# Substitutions in a minibinder against a Listeria LXG toxin

The target was the T7SS effector LXG polymorphic toxin from Listeria.

Target sequence: MGLIYSRDDSEKLMEALSKNLASGKEVLTKLKTGSEKIIQAVDRHKLSGTAYTAGKGLFMDLILPTIEKVTSACDILDQELQKYKTADLDVSSEGYLDEDNLQKQIETKRNMKESAERTSMFMKVIKTSVVAALSDVASEHWRELDQMSDNLQQDIEELQKKIEKLREFDAQTKGLFTSSLDEIKLAMQGVLVLNSTTVNPDGTYQLPVGLDKSWFTELKSKEQQKEMEEKAKKAAIKEINDLYEKNPMAAIEKIKNNDRL

Starting binder: MEELVEELEEAVEEIQEAVEELEEAMEELEEEEEEEDDGDGDDDDGLRRRRREILREFRNYFYPMLIILYLIRVIIYILLIAASQ

Computed backbone of the complex, before any changes:
Amino acid sequence: MGLIYSRDDSEKLMEALSKNLASGKEVLTKLKTGSEKIIQAVDRHKLSGTAYTAGKGLFMDLILPTIEKVTSACDILDQELQKYKTADLDVSSEGYLDEDNLQKQIETKRNMKESAERTSMFMKVIKTSVVAALSDVASEHWRELDQMSDNLQQDIEELQKKIEKLREFDAQTKGLFTSSLDEIKLAMQGVLVLNSTTVNPDGTYQLPVGLDKSWFTELKSKEQQKEMEEKAKKAAIKEINDLYEKNPMAAIEKIKNNDRL
Amino acid sequence: MEELVEELEEAVEEIQEAVEELEEAMEELEEEEEEEDDGDGDDDDGLRRRRREILREFRNYFYPMLIILYLIRVIIYILLIAASQ
Repeated sequence: MGLIYSRDDSEKLMEALSKNLASGKEVLTKLKTGSEKIIQAVDRHKLSGTAYTAGKGLFMDLILPTIEKVTSACDILDQELQKYKTADLDVSSEGYLDEDNLQKQIETKRNMKESAERTSMFMKVIKTSVVAALSDVASEHWRELDQMSDNLQQDIEELQKKIEKLREFDAQTKGLFTSSLDEIKLAMQGVLVLNSTTVNPDGTYQLPVGLDKSWFTELKSKEQQKEMEEKAKKAAIKEINDLYEKNPMAAIEKIKNNDRL
Repeated sequence: MEELVEELEEAVEEIQEAVEELEEAMEELEEEEEEEDDGDGDDDDGLRRRRREILREFRNYFYPMLIILYLIRVIIYILLIAASQ
């Protein structure tokens, strides 16, 4: 199974990742700034009541900490992208490398080198067995074959260096971008529960059907967030229910009008 | 109270712009992933498979961010309704 490196494909990848990582960082900055502005607006206007307390609590205790964790993971992804770019520099000068093709070239040159060496040795034997008049011609031919053998050995060594570059690039890039994304997925699990929760008519909450709950139980270091999440969920549900009972048509029309923006 | 409503409405507009930017970024990564998928899922062992998987993981990185944006938008909208009371 042979590795194939293409500079064009690697450049396309690095450009796409750089562009999209920059876009993700910009969105995270807007999310953090927007969340902070909303918290300050609630504080500046001295708003009280269950809806404002729950909303502010969700931003401070769930949304902002999650944004910060995702932002930290973005920094790690950026570091891994730089490692990928550094590994690419060592191999990109080669343009295109095919491991199986390089191995075939090495074997072909080894066979040619053995043939040149055997022919040179045969000519040296002829020199020792033949009259002196032929010795100068034979020595010129085996010297040419010895030079060819040396050149083939140098070619073999250069091809071996290309295979080493290819294999080193593979080794340096093999584990990039894997574990850092798992950390982001764990940080987001609490937020996803809120997005997918169903409100029952009696005011209780139901977790989404079909959600793989195994990832939810892996947030052991987030037990405090889980408790805050449940508390904030209960408060937010109560506020939504109270508001909706008070003026359901105004609530529906506000949602409709804002969705068109 | 009227000032709060204006500030929340401005925040909704900013969030909508961020949603559009993120959806555009996800489409671009999906297009790049499809260009790398020129053989199949059949045993593309090696650097091409690795590039395709990296692109997919980066695209999946944005999906939780989109969910956060929608949650913030819902919360702001609820606060707008409360403020209009």

None of these binders was made or assayed; all structures and binding effects were computed.

## The second helix and its surroundings

The first mutant was D42G+R50Q+F62L. In the starting binder, loop residue D42 had no stable partner. On helix 2, R50 formed a salt bridge with target D170 and a hydrogen bond with target T173, while F62 lay against target N20 and G24. The mutant came out far behind in the prediction and was discarded. It could not be placed reliably on the target, so its contacts offered no explanation.

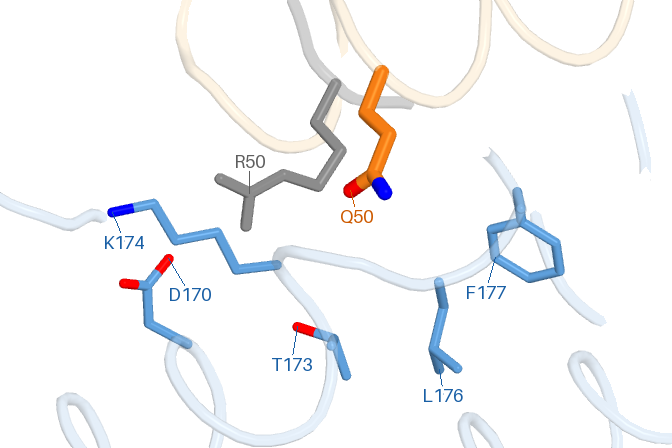
R50Q beside target D170, T173 and K174, with the old side chain in gray, the new one in orange and target residues in blue. The close-ups each come from a single predicted structure, whose polar contacts are dashed; the description keeps to bonds found in a majority of the models.

E32M+I81A replaced a helix 1 glutamate that grazed target K12 and A16, and a helix 2 isoleucine that contacted target A251, K254 and I255. This pair came out ahead in the prediction and became the parent sequence. Binder M32 settled against target K12 and A16, whereas A81 had no lasting contact. Methionine plausibly suited the alanine and the lysine's hydrocarbon stem, although neither substitution was tried alone.

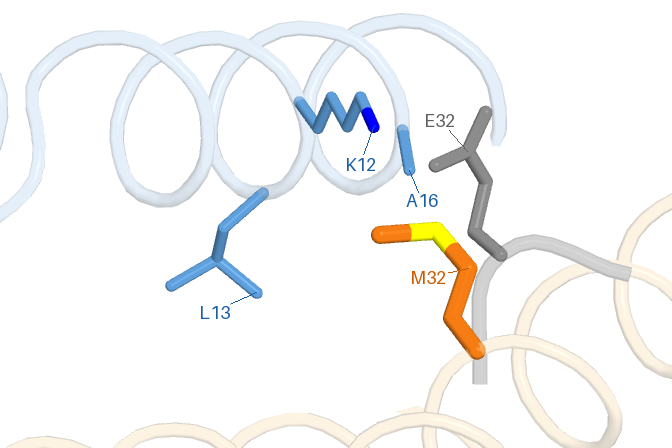
E32M with target K12, L13 and A16.

M1K+M32V+I68W+I78H altered the binder's free first residue and three interface positions: M32 by target K12 and A16, I68 by target L31, T66 and I67, and I78 by target V199. The prediction put it behind the parent sequence. Binder V32 kept only target A16, W68 exchanged target L31 for M188 and V191, and H78 made only glancing contacts. Reduced nonpolar packing at positions 32 and 78 may have outweighed the tryptophan's reach.

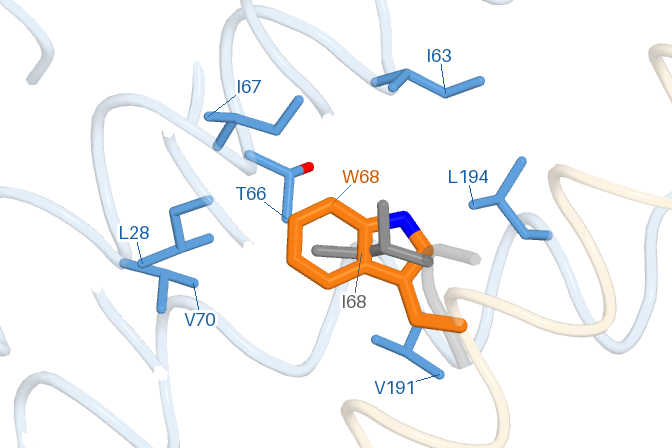
I68W among target T66, I67 and V191.

V19Y+L29R+E30I+L79F involved both helices. Binder V19 had brushed target V27, L29 had rested on target A16 and N20, E30 had been unengaged, and L79 had met target Y52. The mutant fell far behind in the prediction. Although Y19 and F79 found additional partners, R29 lost target A16, and binder F58 separated from target L21 and F177. The new contacts may have come at the expense of central hydrophobic packing.

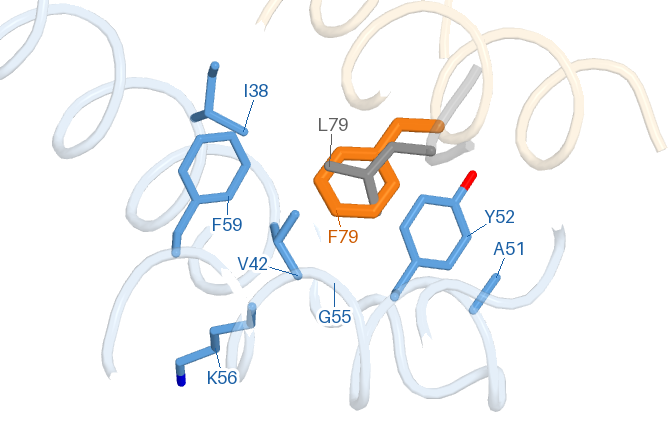
L79F with target I38, V42, Y52 and G55.

In D42L+F62I, the outgoing aspartate had lightly touched target M1, and the phenylalanine had leaned on target N20. The prediction placed this mutant about level with the parent sequence, which was retained. The pose shifted, leaving binder L42 free and I62 only just reaching target N20. The aromatic ring at position 62 therefore seemed dispensable in this setting.

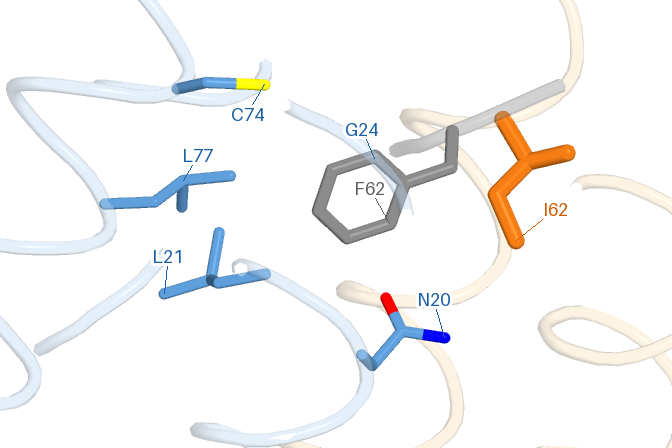
F62I near target N20, L21 and G24.

## The hydrophobic face of helix 2

L22I+L47F+Y61F+I78M came next. Binder L22 had contacted target S23 and V27, and L47, at the start of helix 2, had sat among target L3, Y5, F169 and D170. Farther along, Y61 had met target L77, L181 and I184, and I78 had met target V199. The combination came out ahead in the prediction and was adopted as the parent sequence. In a shifted pose, F47 added target I4, F61 reached target V70, A73 and C74, and M78 moved to target A51, A54 and I252, while I22 kept target V27. Removing the tyrosine hydroxyl may have suited that largely nonpolar patch, but individual contributions were unresolved.

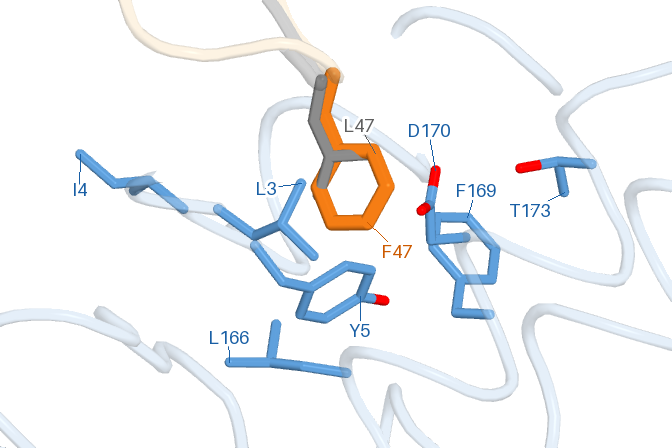
L47F among target L3, I4, Y5, F169 and D170.

R50Q+L71F replaced the arginine paired with target D170 and a leucine adjoining target L194. Neither mutant nor parent sequence led clearly in the prediction, and the substitutions were not kept. Binder Q50 lost the salt bridge but hydrogen-bonded to target T173, and F71 added target I63. Either the bridge mattered little or the new contacts offset its loss.

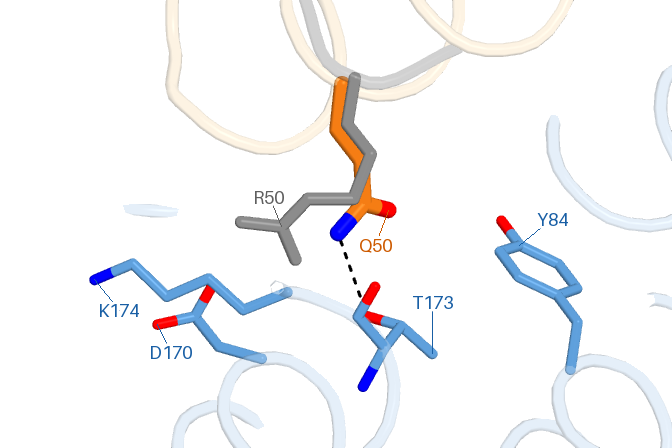
R50Q with target Y84, D170, T173 and K174.

Before A18L+F62L+I75V, binder A18 touched target V27, F62 touched target N20, and I75 lay among target G55, L58, F59 and I63. The predicted result was roughly a tie, so the parent sequence stayed. Binder L18 contacted target K30, L62 disengaged, and V75 lost only target I63. Valine apparently preserved enough of that hydrophobic cluster.

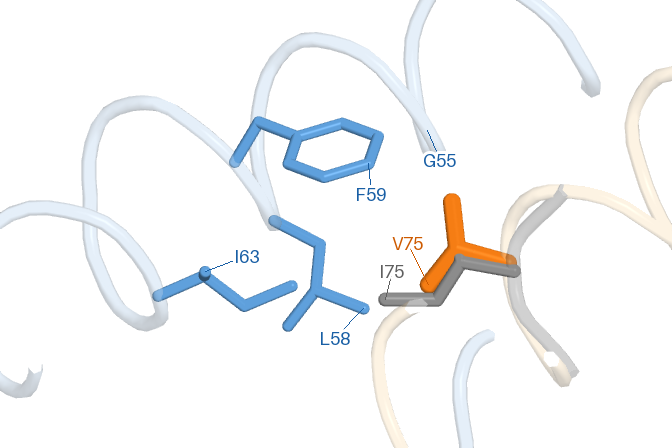
I75V against target G55, L58, F59 and I63.

## The target's first helix and the binder's loop

A25L+L29H changed two helix 1 residues that both rested on target N20. In the prediction it came out far behind. Binder H29 hydrogen-bonded to target N20 and L25 moved to target S23, but the pose shifted. Binder E28 lost its hydrogen bond to target N20, and E35 its salt bridge to target K12. The new side chains may have fitted poorly where the helices approached closely.

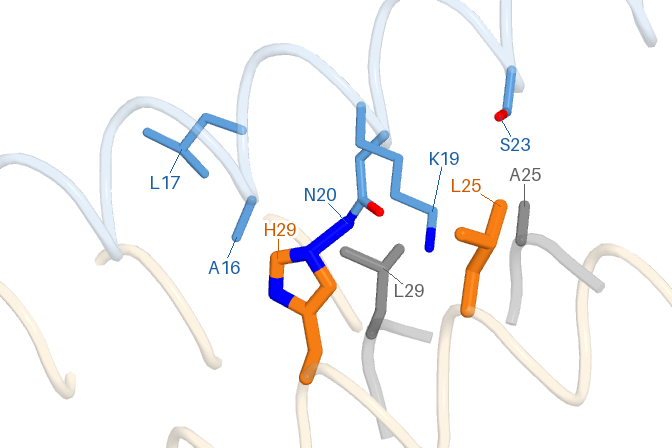
A25L and L29H facing target A16, K19, N20 and S23.

F47Y+R56Y+F62Y+M65W was confined to helix 2. Binder F47 had occupied the site around target Y5 and F169, R56 had lacked a regular partner, F62 had touched target N20, and M65 had contacted target G24, V27, L28 and V70. The mutant trailed far behind in the prediction. Binder Y47 hydrogen-bonded to target S10 and Y84, Y62 bonded to the backbone of target N20, and W65 added target C74. However, the pose moved and position 47 lost target L3, Y5 and D170, suggesting that the added bulk and hydroxyls disturbed the fit.

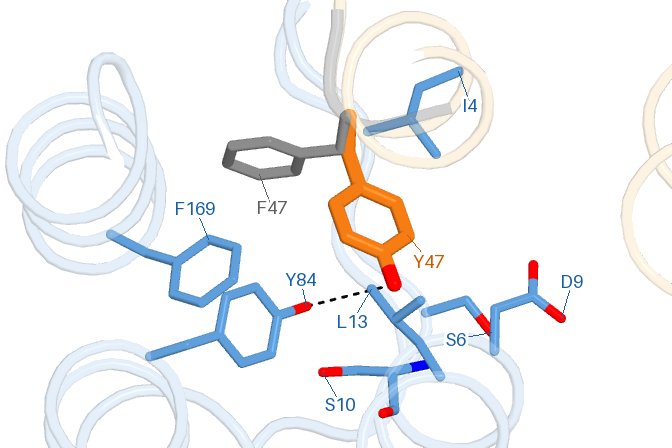
F47Y with target I4, S10, Y84 and F169.

E7I+I22L+D45E+R59E affected binder E7, salt-bridged to target R44; I22, beside target V27; loop residue D45, hydrogen-bonded to the backbone of target I4; and the unengaged R59. The prediction left it far behind the parent sequence. Binder L22 kept its partner and E59 remained free, but I7 and E45 only skimmed the target. Loss of the salt bridge and the backbone hydrogen bond was a plausible cause.

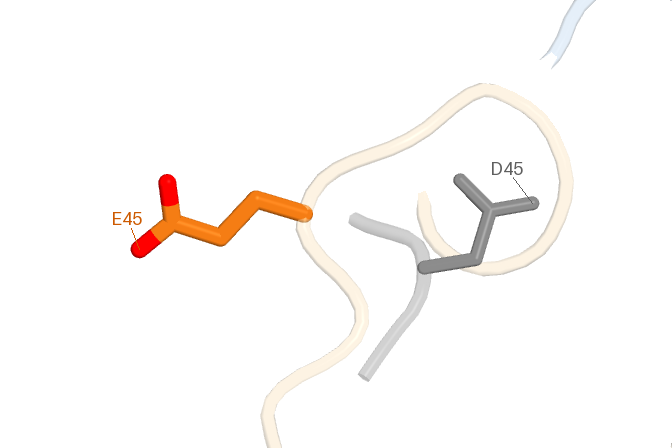
D45E, with the old binder laid onto the new pose and no target residue near enough to draw.

## The surface around target L31 and I38

I72Y+L79I lay late in helix 2, where I72 had contacted target F59 and I63, and L79 target Y52. It came out about even in the prediction and was not carried forward. Binder Y72 kept those partners and hydrogen-bonded to the target backbone at L31, G34 and S35, while I79 added target G55. The cost of burying a hydroxyl may have cancelled the benefit of its bonds.

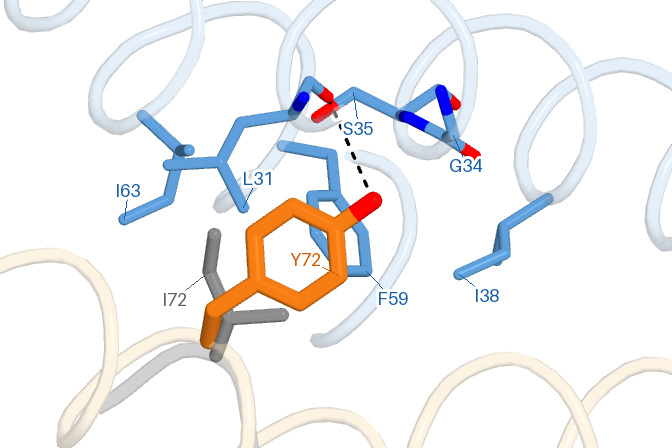
I72Y among target L31, G34, S35, F59 and I63.

R50Q+P64Q+L69Q introduced glutamines along helix 2. Binder R50 had engaged target D170, T173 and K174, P64 had touched target M188, and L69 target L31. This mutant moved ahead in the prediction and became the parent sequence. In the altered pose, Q50 met target L13, Q64 added target V191, and Q69 scarcely reached target L31. Binder E7 gained a hydrogen bond to target H45, although E28 lost its polar contacts. Replacing proline, which cannot donate a backbone hydrogen bond, may have regularized the helix, but no mutant isolated that effect.

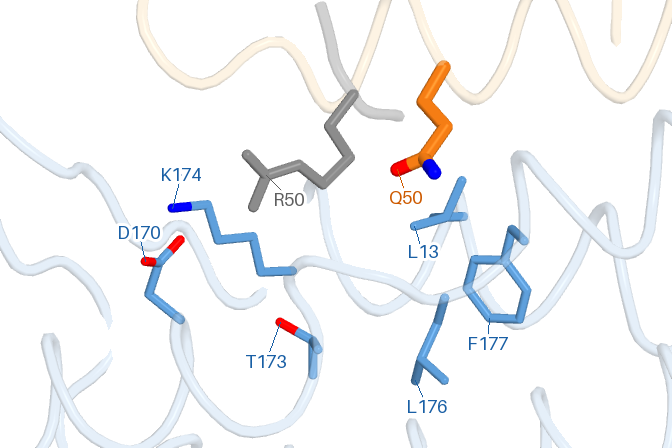
R50Q with target L13, D170, T173 and F177.

A11D+E57D replaced a helix 1 alanine against target I38 and a helix 2 glutamate in marginal contact with target K185. It came out behind in the prediction. Binder D11 lay against target G34 and I38, D57 met target L181, and a shift in pose cost binder E7 its hydrogen bond to target H45. Placing carboxylates against nonpolar surfaces was probably unfavorable.

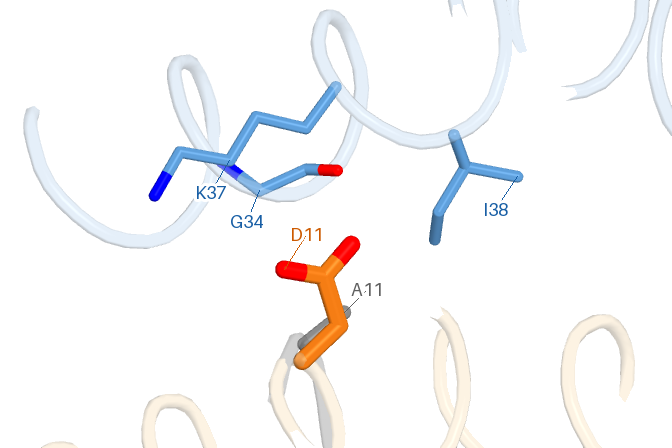
A11D near target G34, K37 and I38, with the old binder laid onto the new pose.

## The interface as a whole

The best design carried L22I+E32M+L47F+R50Q+Y61F+P64Q+L69Q+I78M+I81A. It came out far ahead of the starting binder in the prediction, with a confidently modelled interface.

Final binder: MEELVEELEEAVEEIQEAVEEIEEAMEELEEMEEEEDDGDGDDDDGFRRQRREILREFRNFFYQMLIIQYLIRVIIYMLLAAASQ

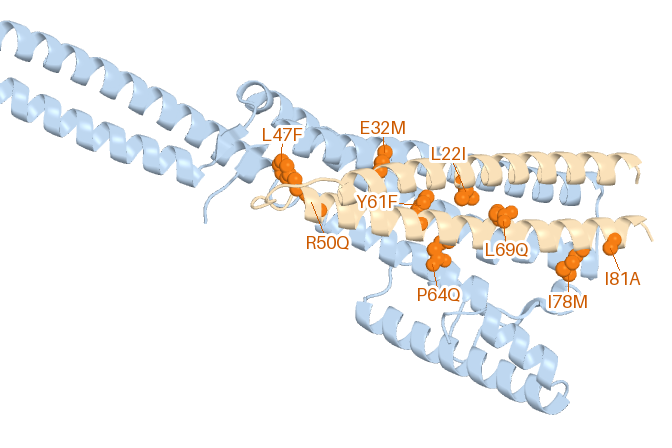
The final complex, with the target in pale blue, the binder in pale orange and side chains that differ from the start as orange spheres.

The predictions favored a long hydrophobic face on helix 2. Binder F47 met target Y5 and F169, I54 met target L13 and L17, F58 met target L21 and L77, and F61 met target L28, V70 and C74. Binder M65, I68, L71, I72 and I75 extended this face toward target F59. Glutamine in place of the mid-helix proline at 64 accompanied a gain, though every retained substitution arrived with others.

On helix 1, the favored design had nonpolar L4, L8 and A11 near target I38 and A41, methionine at 32 against target A16, and glutamate at 7 for target R44 and H45. Binder R48 paired with target D9, whereas arginine at 50 and an aromatic ring at 62 appeared optional.

Within the combinations tried, the predictions disfavored aspartate at binder position 11, arginine or histidine at 29, changes that removed the polar contacts of 7 and 45, and several bulkier aromatics at once on helix 2. Extra hydrogen bonds did not by themselves ensure better predicted binding.